# A nanobody against a small haloarchaeal zinc finger protein

The surface covered by this nanobody ran along an exposed strand, where charged side chains flanked a proline, and continued onto a partly hydrophobic helical patch. It belonged to the small CPxCG-related zinc finger protein from Haloferacales. All structures and outcomes described here were predicted computationally, and none was tested by experiment.

Target sequence: MSETYLCSVCREPTERSYGVRYIVLTCPACGRHGRHVHASLVPLLDRVPESERSDDWEDRPLDERLLEALERGDISLGDTAV

Starting nanobody sequence: EVQLLESGGGLVQPGGSLRLSCAASGFTIGDFVTYWVRQAPGKGPEWVSTITAGRGSTYYADSVKGRFTISRDNSKNTLYLQMNSLRAEDTAVYYCAKLEPEGYDSGKRYRGQGTLVTVSS

Computed backbone of the complex, before any changes:
């Protein structure tokens, strides 16, 4: 069964056969080398309050948003499949 | 042979709606990650939306979230992009794409020829 990962910067999808929270690779679309987050984690960012979203929220990489949300306690990974 | 054929583009006024279609052949659309990318004149490609294989979880670029809806109809082997509340900045050639899974032509991506959407008053 394939798992879908999204480039943290440009969100280009990549599939792999193993289930982890993120993988590191060079994005085939934007060329950035970095974390591609498991797609199932991205909706957790909807739990971040609007008051905590920076003015550049839409431009911030997904992995940075997830890490900050976890550190603040806005989200939890306890119920995720990965 | 994998083929993707986009249609449904055209000229529309700001605030209008269009539905893009992507007819797939050579594969079953619900078995693969499929997505939309757009390219405005003079700009690089911009990811728009993805629907995953199987369950069909959906993801959107922030610039289109709330206005665009990706969907598919497995009985017609077709991917859709419903575009509402269109703006001038949505003007682009829209491409559908299919992602090949790992372990076969790993990382290979297929893309159609595109369909032009022009949003102009």
């Amino acid at each position: 069964m394939s798992e879908t990962y999204l480039c943290s910067v440009c969100r280009e999808p990549t599939e792999r056969s193993y289930g982890v929270r993120y993988i590191v690779l060079t994005c085939p679309a934007c060329g950035r080398h970095g974390r591609h987050v498991h797609a199932s984690l991205v909706p957790l960012l909807d739990r971040v309050p609007e008051s905590e979203r920076s003015d550049d929220w839409e431009d911030r990489p997904l992995d940075e948003r997830l890490l900050e949300a976890l550190e603040r306690g806005d989200i939890s990974l306890g119920d995720t499949a990965v | 042979e994998v083929q993707l054929l986009e249609s449904g583009g055209g000229l529309v006024q700001p605030g209008g709606s269009l539905r893009l279609s992507c007819a797939a052949s050579g594969f079953t659309i619900g078995d693969f990650v499929t997505y939309w990318v757009r390219q405005a004149p003079g700009k690089g490609p911009e990811w728009v939306s993805t629907i995953t294989a199987g369950r069909g979880s959906t993801y959107y670029a922030d610039s289109v979230k709330g206005r665009f809806t990706i969907s598919r109809d497995n009985s017609k082997n077709t991917l859709y992009l419903q575009m509402n509340s269109l703006r001038a900045e949505d003007t682009a050639v829209y491409y559908c794409a299919k992602l090949e899974p790992e372990g076969y032509d790993s990382g290979k991506r297929y893309r159609g020829q595109g369909t032009l959407v022009t949003v102009s008053s």

Residues are numbered sequentially along each chain, not by an antibody scheme. Each step made one or two substitutions in the binder's parent sequence, meaning the best design up to that point, and was judged against that parent.

## The central strand and the neighbouring helix

The first step combined Leu99Asn and Glu102Val in CDR3, the third binding loop. Leu99 had rested on target Pro13, Thr14 and Glu15, while Glu102 had no lasting partner. With this pair on the binder, predicted binding was down, and the parent was kept. The variant could not be placed reliably on the target. Losing leucine's hydrophobic cover over the strand was a plausible cause, although the two substitutions were not separated.

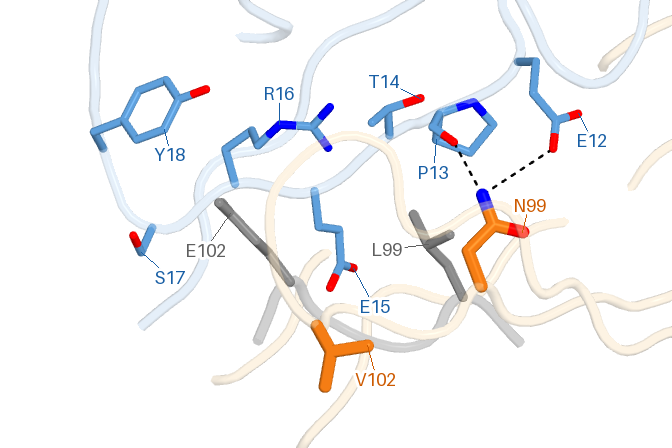
Leu99Asn and Glu102Val beside target Glu12 to Tyr18, with old side chains in gray, new ones in orange and target residues in blue. Only one of the repeated predictions is pictured each time, with dashes for its possible hydrogen bonds; the text follows the consensus of the predictions, so the two can differ.

Next came Phe32His in CDR1 and Tyr59Val in CDR2. Phe32 had made no consistent contact, and Tyr59 had lain against target Ala39 and Pro43. In the prediction, this binder far outperformed the parent sequence and replaced it. Val59 met target Leu6, Val42 and Pro43, His32 remained unengaged, and binder Thr50 eased away from target Pro13. A compact, branched side chain probably fitted this hydrophobic patch better than a ring, though His32 may have contributed indirectly.

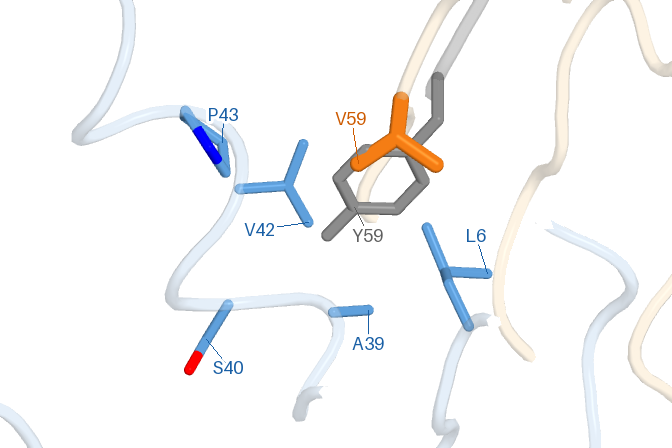
Tyr59Val beside target Leu6, Ala39, Val42 and Pro43.

Val33Arg changed a CDR1 residue that sat among target Thr4, Pro13 and Glu15. Once the binder acquired it, the complex was expected to be far less stable, so valine stayed. No dependable binding arrangement emerged. Arginine can pair with glutamate, but it was probably too long for a space that valine already filled.

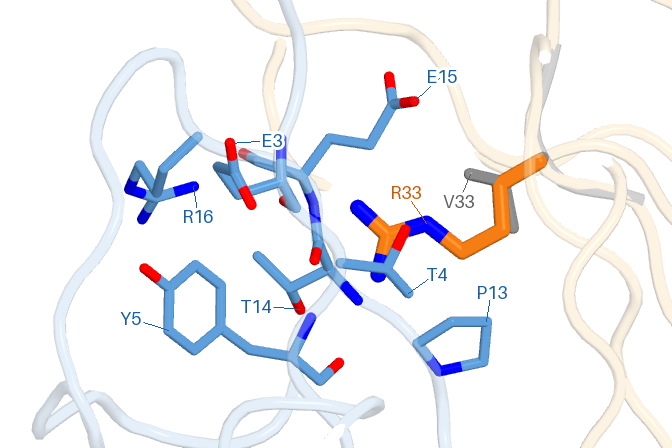
Val33Arg, overlaid on the parent's pose, with target Thr4, Pro13 and Glu15.

## Around target Glu12 and Pro13

Thr50Leu was paired with Arg109Gly. Thr50 in CDR2 had only grazed target Pro13. Arg109 in CDR3 had formed a salt bridge with target Glu12, hydrogen-bonded to the target's Pro13 backbone and Thr14, and leaned on its Pro28. The substitutions severely compromised predicted affinity and were dropped. The binder's position became uncertain. Glycine has no side chain to maintain that network, although crowding by Leu50 could also have mattered.

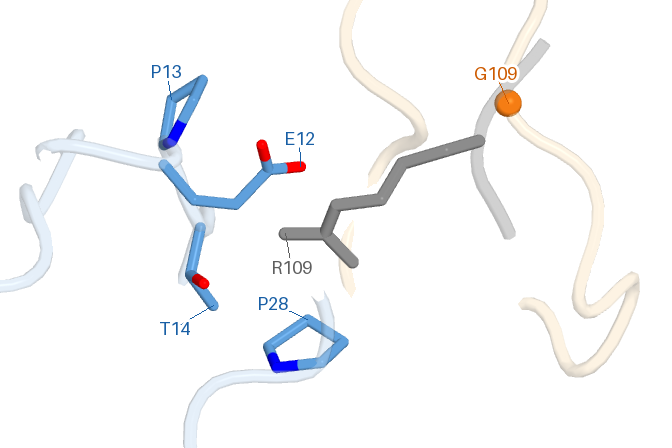
Arg109Gly with target Glu12, Pro13, Thr14 and Pro28.

The following step made Tyr35Asn and Arg109Pro. Tyr35 in CDR1 had covered target Glu12 and Pro13 and hydrogen-bonded to that glutamate, which was also Arg109's salt-bridge partner. Computed binding went down sharply, and the parent stood. No trustworthy complex was obtained. Two contacts with the same stretch of strand had presumably gone together, and proline may also have strained the loop.

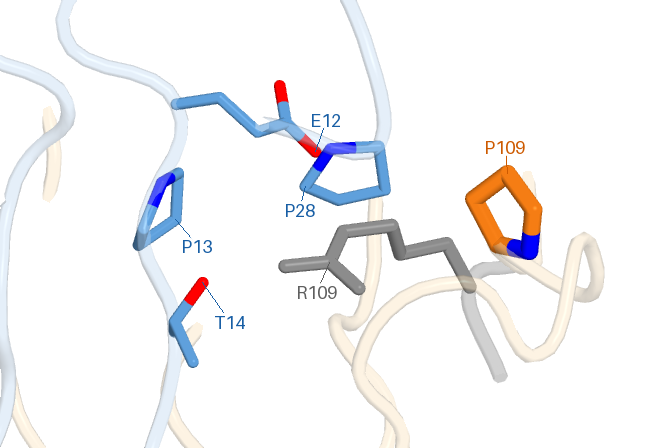
Arg109Pro, overlaid on the parent's pose, near target Glu12 to Thr14 and Pro28.

Val59Ile and Arg109His altered both the contact with target Leu6, Val42 and Pro43 and the network around target Glu12. With these substitutions, modelled affinity fell steeply, and neither was retained. The new contacts could not be assigned with confidence. Histidine is shorter than arginine and mostly uncharged, making it the likelier cause, but isoleucine's extra bulk was not tested alone.

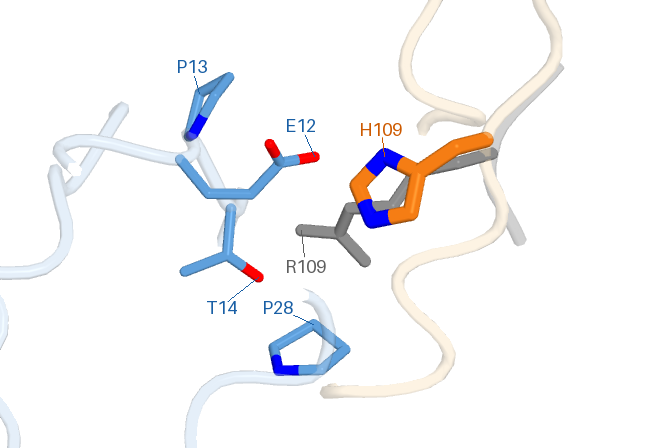
Arg109His beside target Glu12, Pro13, Thr14 and Pro28.

Tyr35Asn was then made by itself, replacing the ring that lay over target Glu12 and Pro13. With only this change on the binder, predicted binding was far below that of the parent, which was kept. The variant found no well-defined position. Asparagine can still form hydrogen bonds, so the position appeared to need the reach and broad surface of an aromatic side chain.

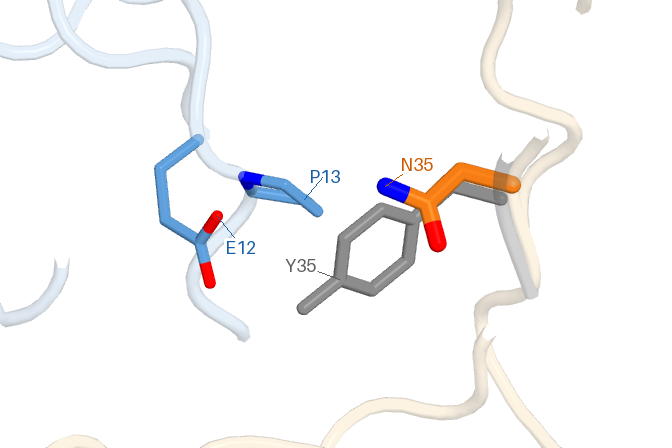
Tyr35Asn next to target Glu12 and Pro13.

## The loops at the rim and over the strand

Ser57Thr added a methyl group to a CDR2 residue with no regular target contact. This binder was predicted to outperform the parent sequence and was carried forward. Thr57 brushed target Ala39, and binder Asp62 in the framework gained a salt bridge with target Arg11. Threonine may have steadied the loop, since so light a touch hardly explained the gain.

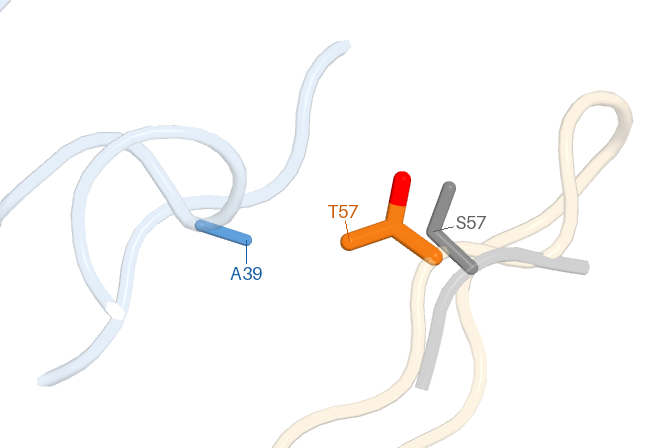
Ser57Thr near target Ala39.

Gly103Ser changed a CDR3 residue that also lacked a steady partner. With serine in place, the complex was expected to be about as stable as before, and the parent kept its glycine. Ser103 did not engage the target either, suggesting that a small side chain was tolerated here but had nothing to hold.

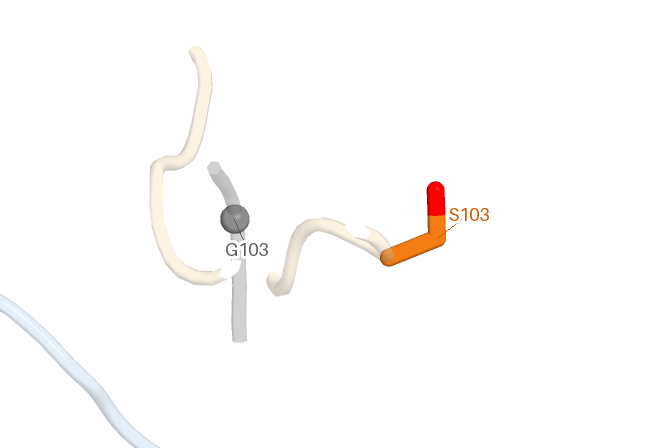
Gly103Ser, with the parent overlaid on the variant's pose and no target residue near enough to draw.

Tyr35Trp and Leu99Tyr came together. Tyr35 had contacted target Glu12 and Pro13, and Leu99 had spanned target Pro13 to Glu15. The substitutions greatly boosted predicted affinity, giving a new parent sequence. Trp35 lay on target Pro13 without tyrosine's hydrogen bond, and Tyr99 covered target Thr14 and Glu15. Binder His32 and the backbone of binder Val33 both gained hydrogen bonds to target Glu15.

Some contacts lapsed, namely those of binder Asp62, Glu102 and Arg109 with target Arg11, Arg16 and Pro28, respectively. The larger rings may have seated CDR1 more snugly against the strand, but neither could be credited alone. The result also suggested that the hydrogen bond at binder position 35 was dispensable when aromatic packing remained.

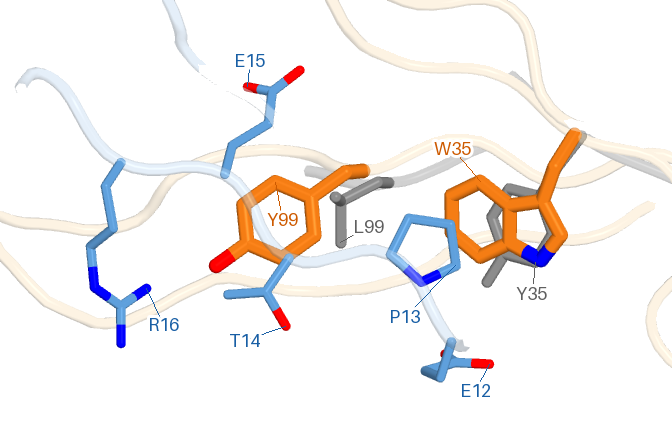
Leu99Tyr and Tyr35Trp along target Glu12 to Arg16.

Thr58Val exchanged a hydroxyl for a methyl group on a CDR2 residue that just reached target Pro43. Computed binding stayed about level, and the substitution was not adopted. Val58 made the same glancing contact, so polarity here seemed to matter little.

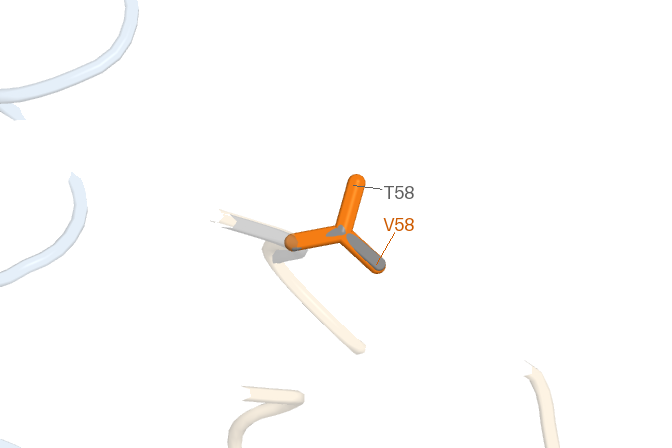
Thr58Val, with no target residue near enough to draw.

The next step joined Thr52Arg with Pro101Gly. Thr52 in CDR2 had pressed against target Thr4, while Pro101 in CDR3 had skimmed target Glu15. With both changes, predicted affinity fell a long way, and the parent remained. No reliable placement was found. Arginine may have overfilled a close contact, glycine may have loosened CDR3, or both.

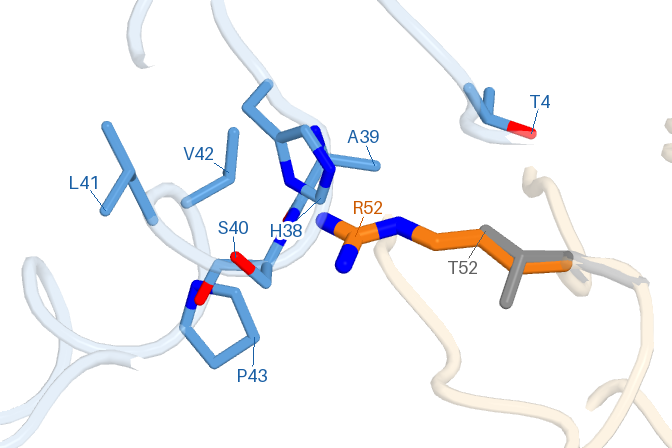
Thr52Arg, overlaid on the parent's pose, with target Thr4 and His38 to Pro43.

## The helical patch and the strand through target Arg16

Val59Trp put the largest side chain where valine had nestled against target Leu6, Val42 and Pro43. With it on the binder, modelled binding was far down, and valine was retained. Trp59 touched target Ala39, Val42 and Pro43 but missed Leu6. Binder Lys65 lost its salt bridge with target Asp46, and binder Asp62 came close to the like-charged target Glu58. The ring probably displaced this side of the nanobody, at a cost that new contacts with target Glu12 and Arg16 did not repay.

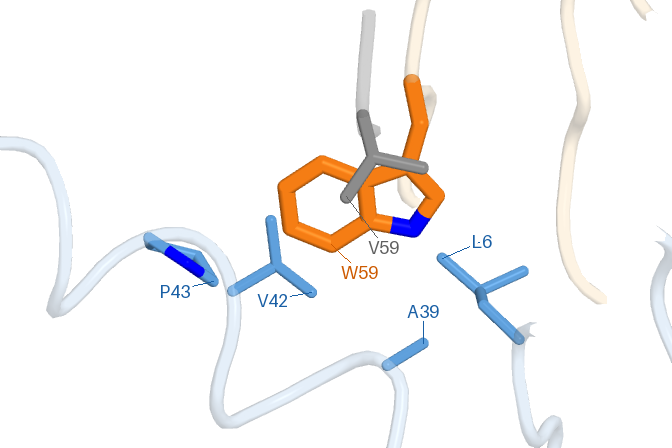
Val59Trp among target Leu6, Ala39, Val42 and Pro43.

Asp31Glu accompanied Tyr99Asp. Asp31 in CDR1 had lightly touched target Ser2 and Glu15, and Tyr99 had covered target Thr14 and Glu15. The binder underperformed the parent sequence in the prediction and was set aside. Glu31 only grazed target Glu15. Asp99 hydrogen-bonded to that glutamate's backbone but also brought a negative charge near its side chain. Repulsion and the loss of the ring were the likely costs, though Asp31Glu was not assessed separately.

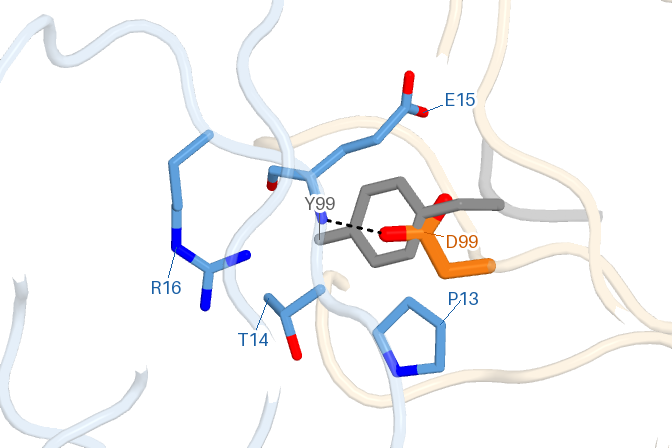
Tyr99Asp beside target Pro13 to Arg16.

Tyr99Asn was combined with Asp105Ile. Tyr99 had rested on target Thr14 and Glu15, while Asp105 in CDR3 had held target Arg16 through a salt bridge and a backbone hydrogen bond. The resulting complex was expected to be less stable, so the parent stood. Asn99 hydrogen-bonded to the backbone of target Pro13, and Ile105 had no lasting contact. Binder His32 also lost its packing against target Glu15, and binder Arg109 its hydrogen bond to target Thr14. Either the missing ring or the missing charge pair could have accounted for the decline.

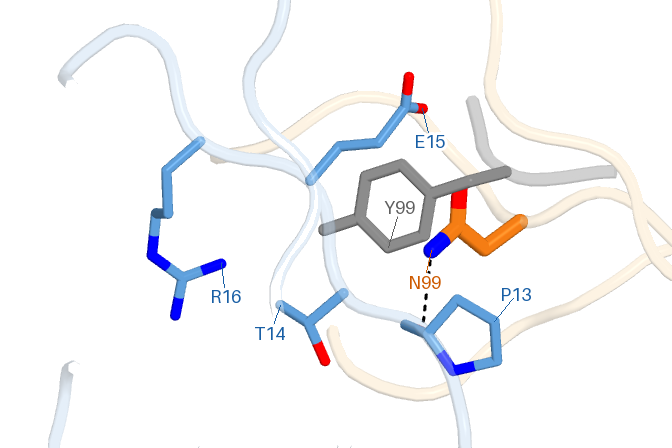
Tyr99Asn with target Pro13, Thr14, Glu15 and Arg16.

Val59Tyr and Asp105Glu changed the valine on target Leu6, Val42 and Pro43 and the aspartate paired with target Arg16. The substitutions compromised predicted affinity and were not kept. Tyr59 returned to target Ala39 and Pro43, leaving Leu6 and Val42. Glu105 lay against target Arg16 and hydrogen-bonded to target Tyr18, but made no salt bridge. Both changes may have contributed, and preserving a charge had not preserved its pairing.

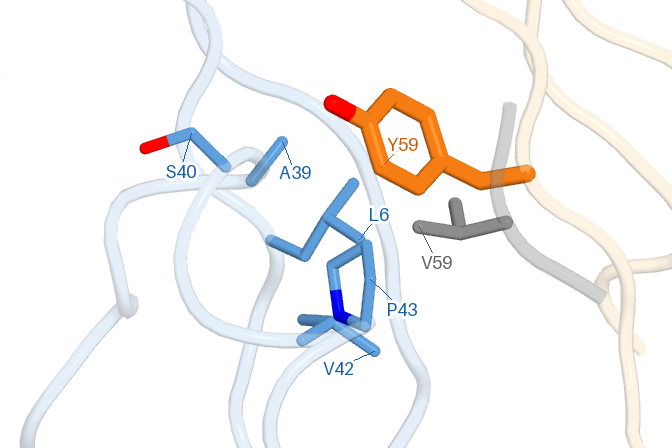
Val59Tyr beside target Leu6, Ala39, Val42 and Pro43.

Thr50Tyr enlarged a residue that had made only faint contact with target Leu6 and Pro13. Computed binding went down greatly, and threonine stayed. Tyr50 did pack against target Leu6, so the contacts alone did not explain the loss. One possibility was that the ring was too bulky for the gap between the proteins.

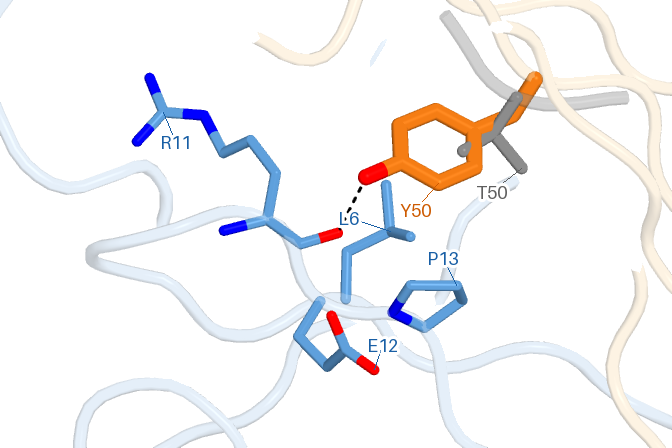
Thr50Tyr with target Leu6 and Arg11 to Pro13.

## The whole interface

The best design overall was the parent sequence established by Tyr35Trp and Leu99Tyr, which also carried Phe32His, Tyr59Val and Ser57Thr. It was predicted to bind far better than the starting nanobody, with a confidently modelled interface.

Final nanobody sequence: EVQLLESGGGLVQPGGSLRLSCAASGFTIGDHVTWWVRQAPGKGPEWVSTITAGRGTTVYADSVKGRFTISRDNSKNTLYLQMNSLRAEDTAVYYCAKYEPEGYDSGKRYRGQGTLVTVSS

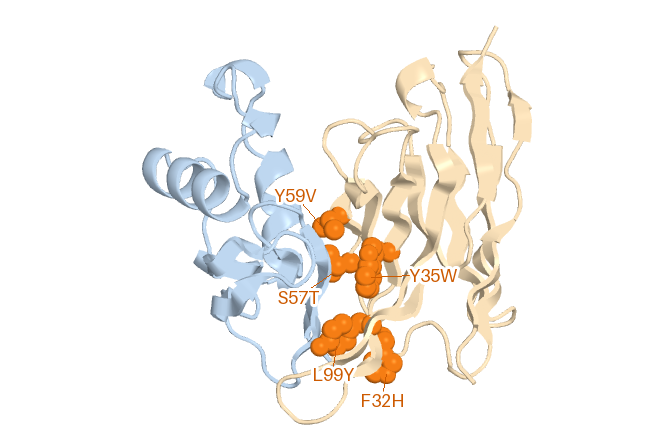
The final complex, with the target in pale blue, the binder in pale orange and side chains that differ from the start as orange spheres.

Along the target's strand, the predictions favored aromatic cover from binder Trp35 and Tyr99, beside a compact Val33. Polar contacts surrounded this packing: binder His32 met target Glu15, binder Asp105 paired with target Arg16, and binder Arg109 held target Glu12 to Thr14. Every variant lacking Arg109 fared far worse, although each carried a second substitution.

On the hydrophobic patch, they favored a small branched residue, valine, at binder position 59, with threonine nearby at 57. Binder Thr52 rested on target Thr4. The framework also took part, with binder Trp47 against target Arg11, and binder Asp62 and Lys65 forming salt bridges with target Arg65 and Asp46, respectively.

The predictions disfavored designs with bulky residues at binder positions 33, 50, 52 or 59, short polar residues at 35 or 99, or an acidic group pressed against target Glu15, though the evidence at 52 and 99 came only from paired substitutions. They favored a binder with broad rings over the strand, small side chains where the surfaces came close, and complementary charges of the length needed to pair.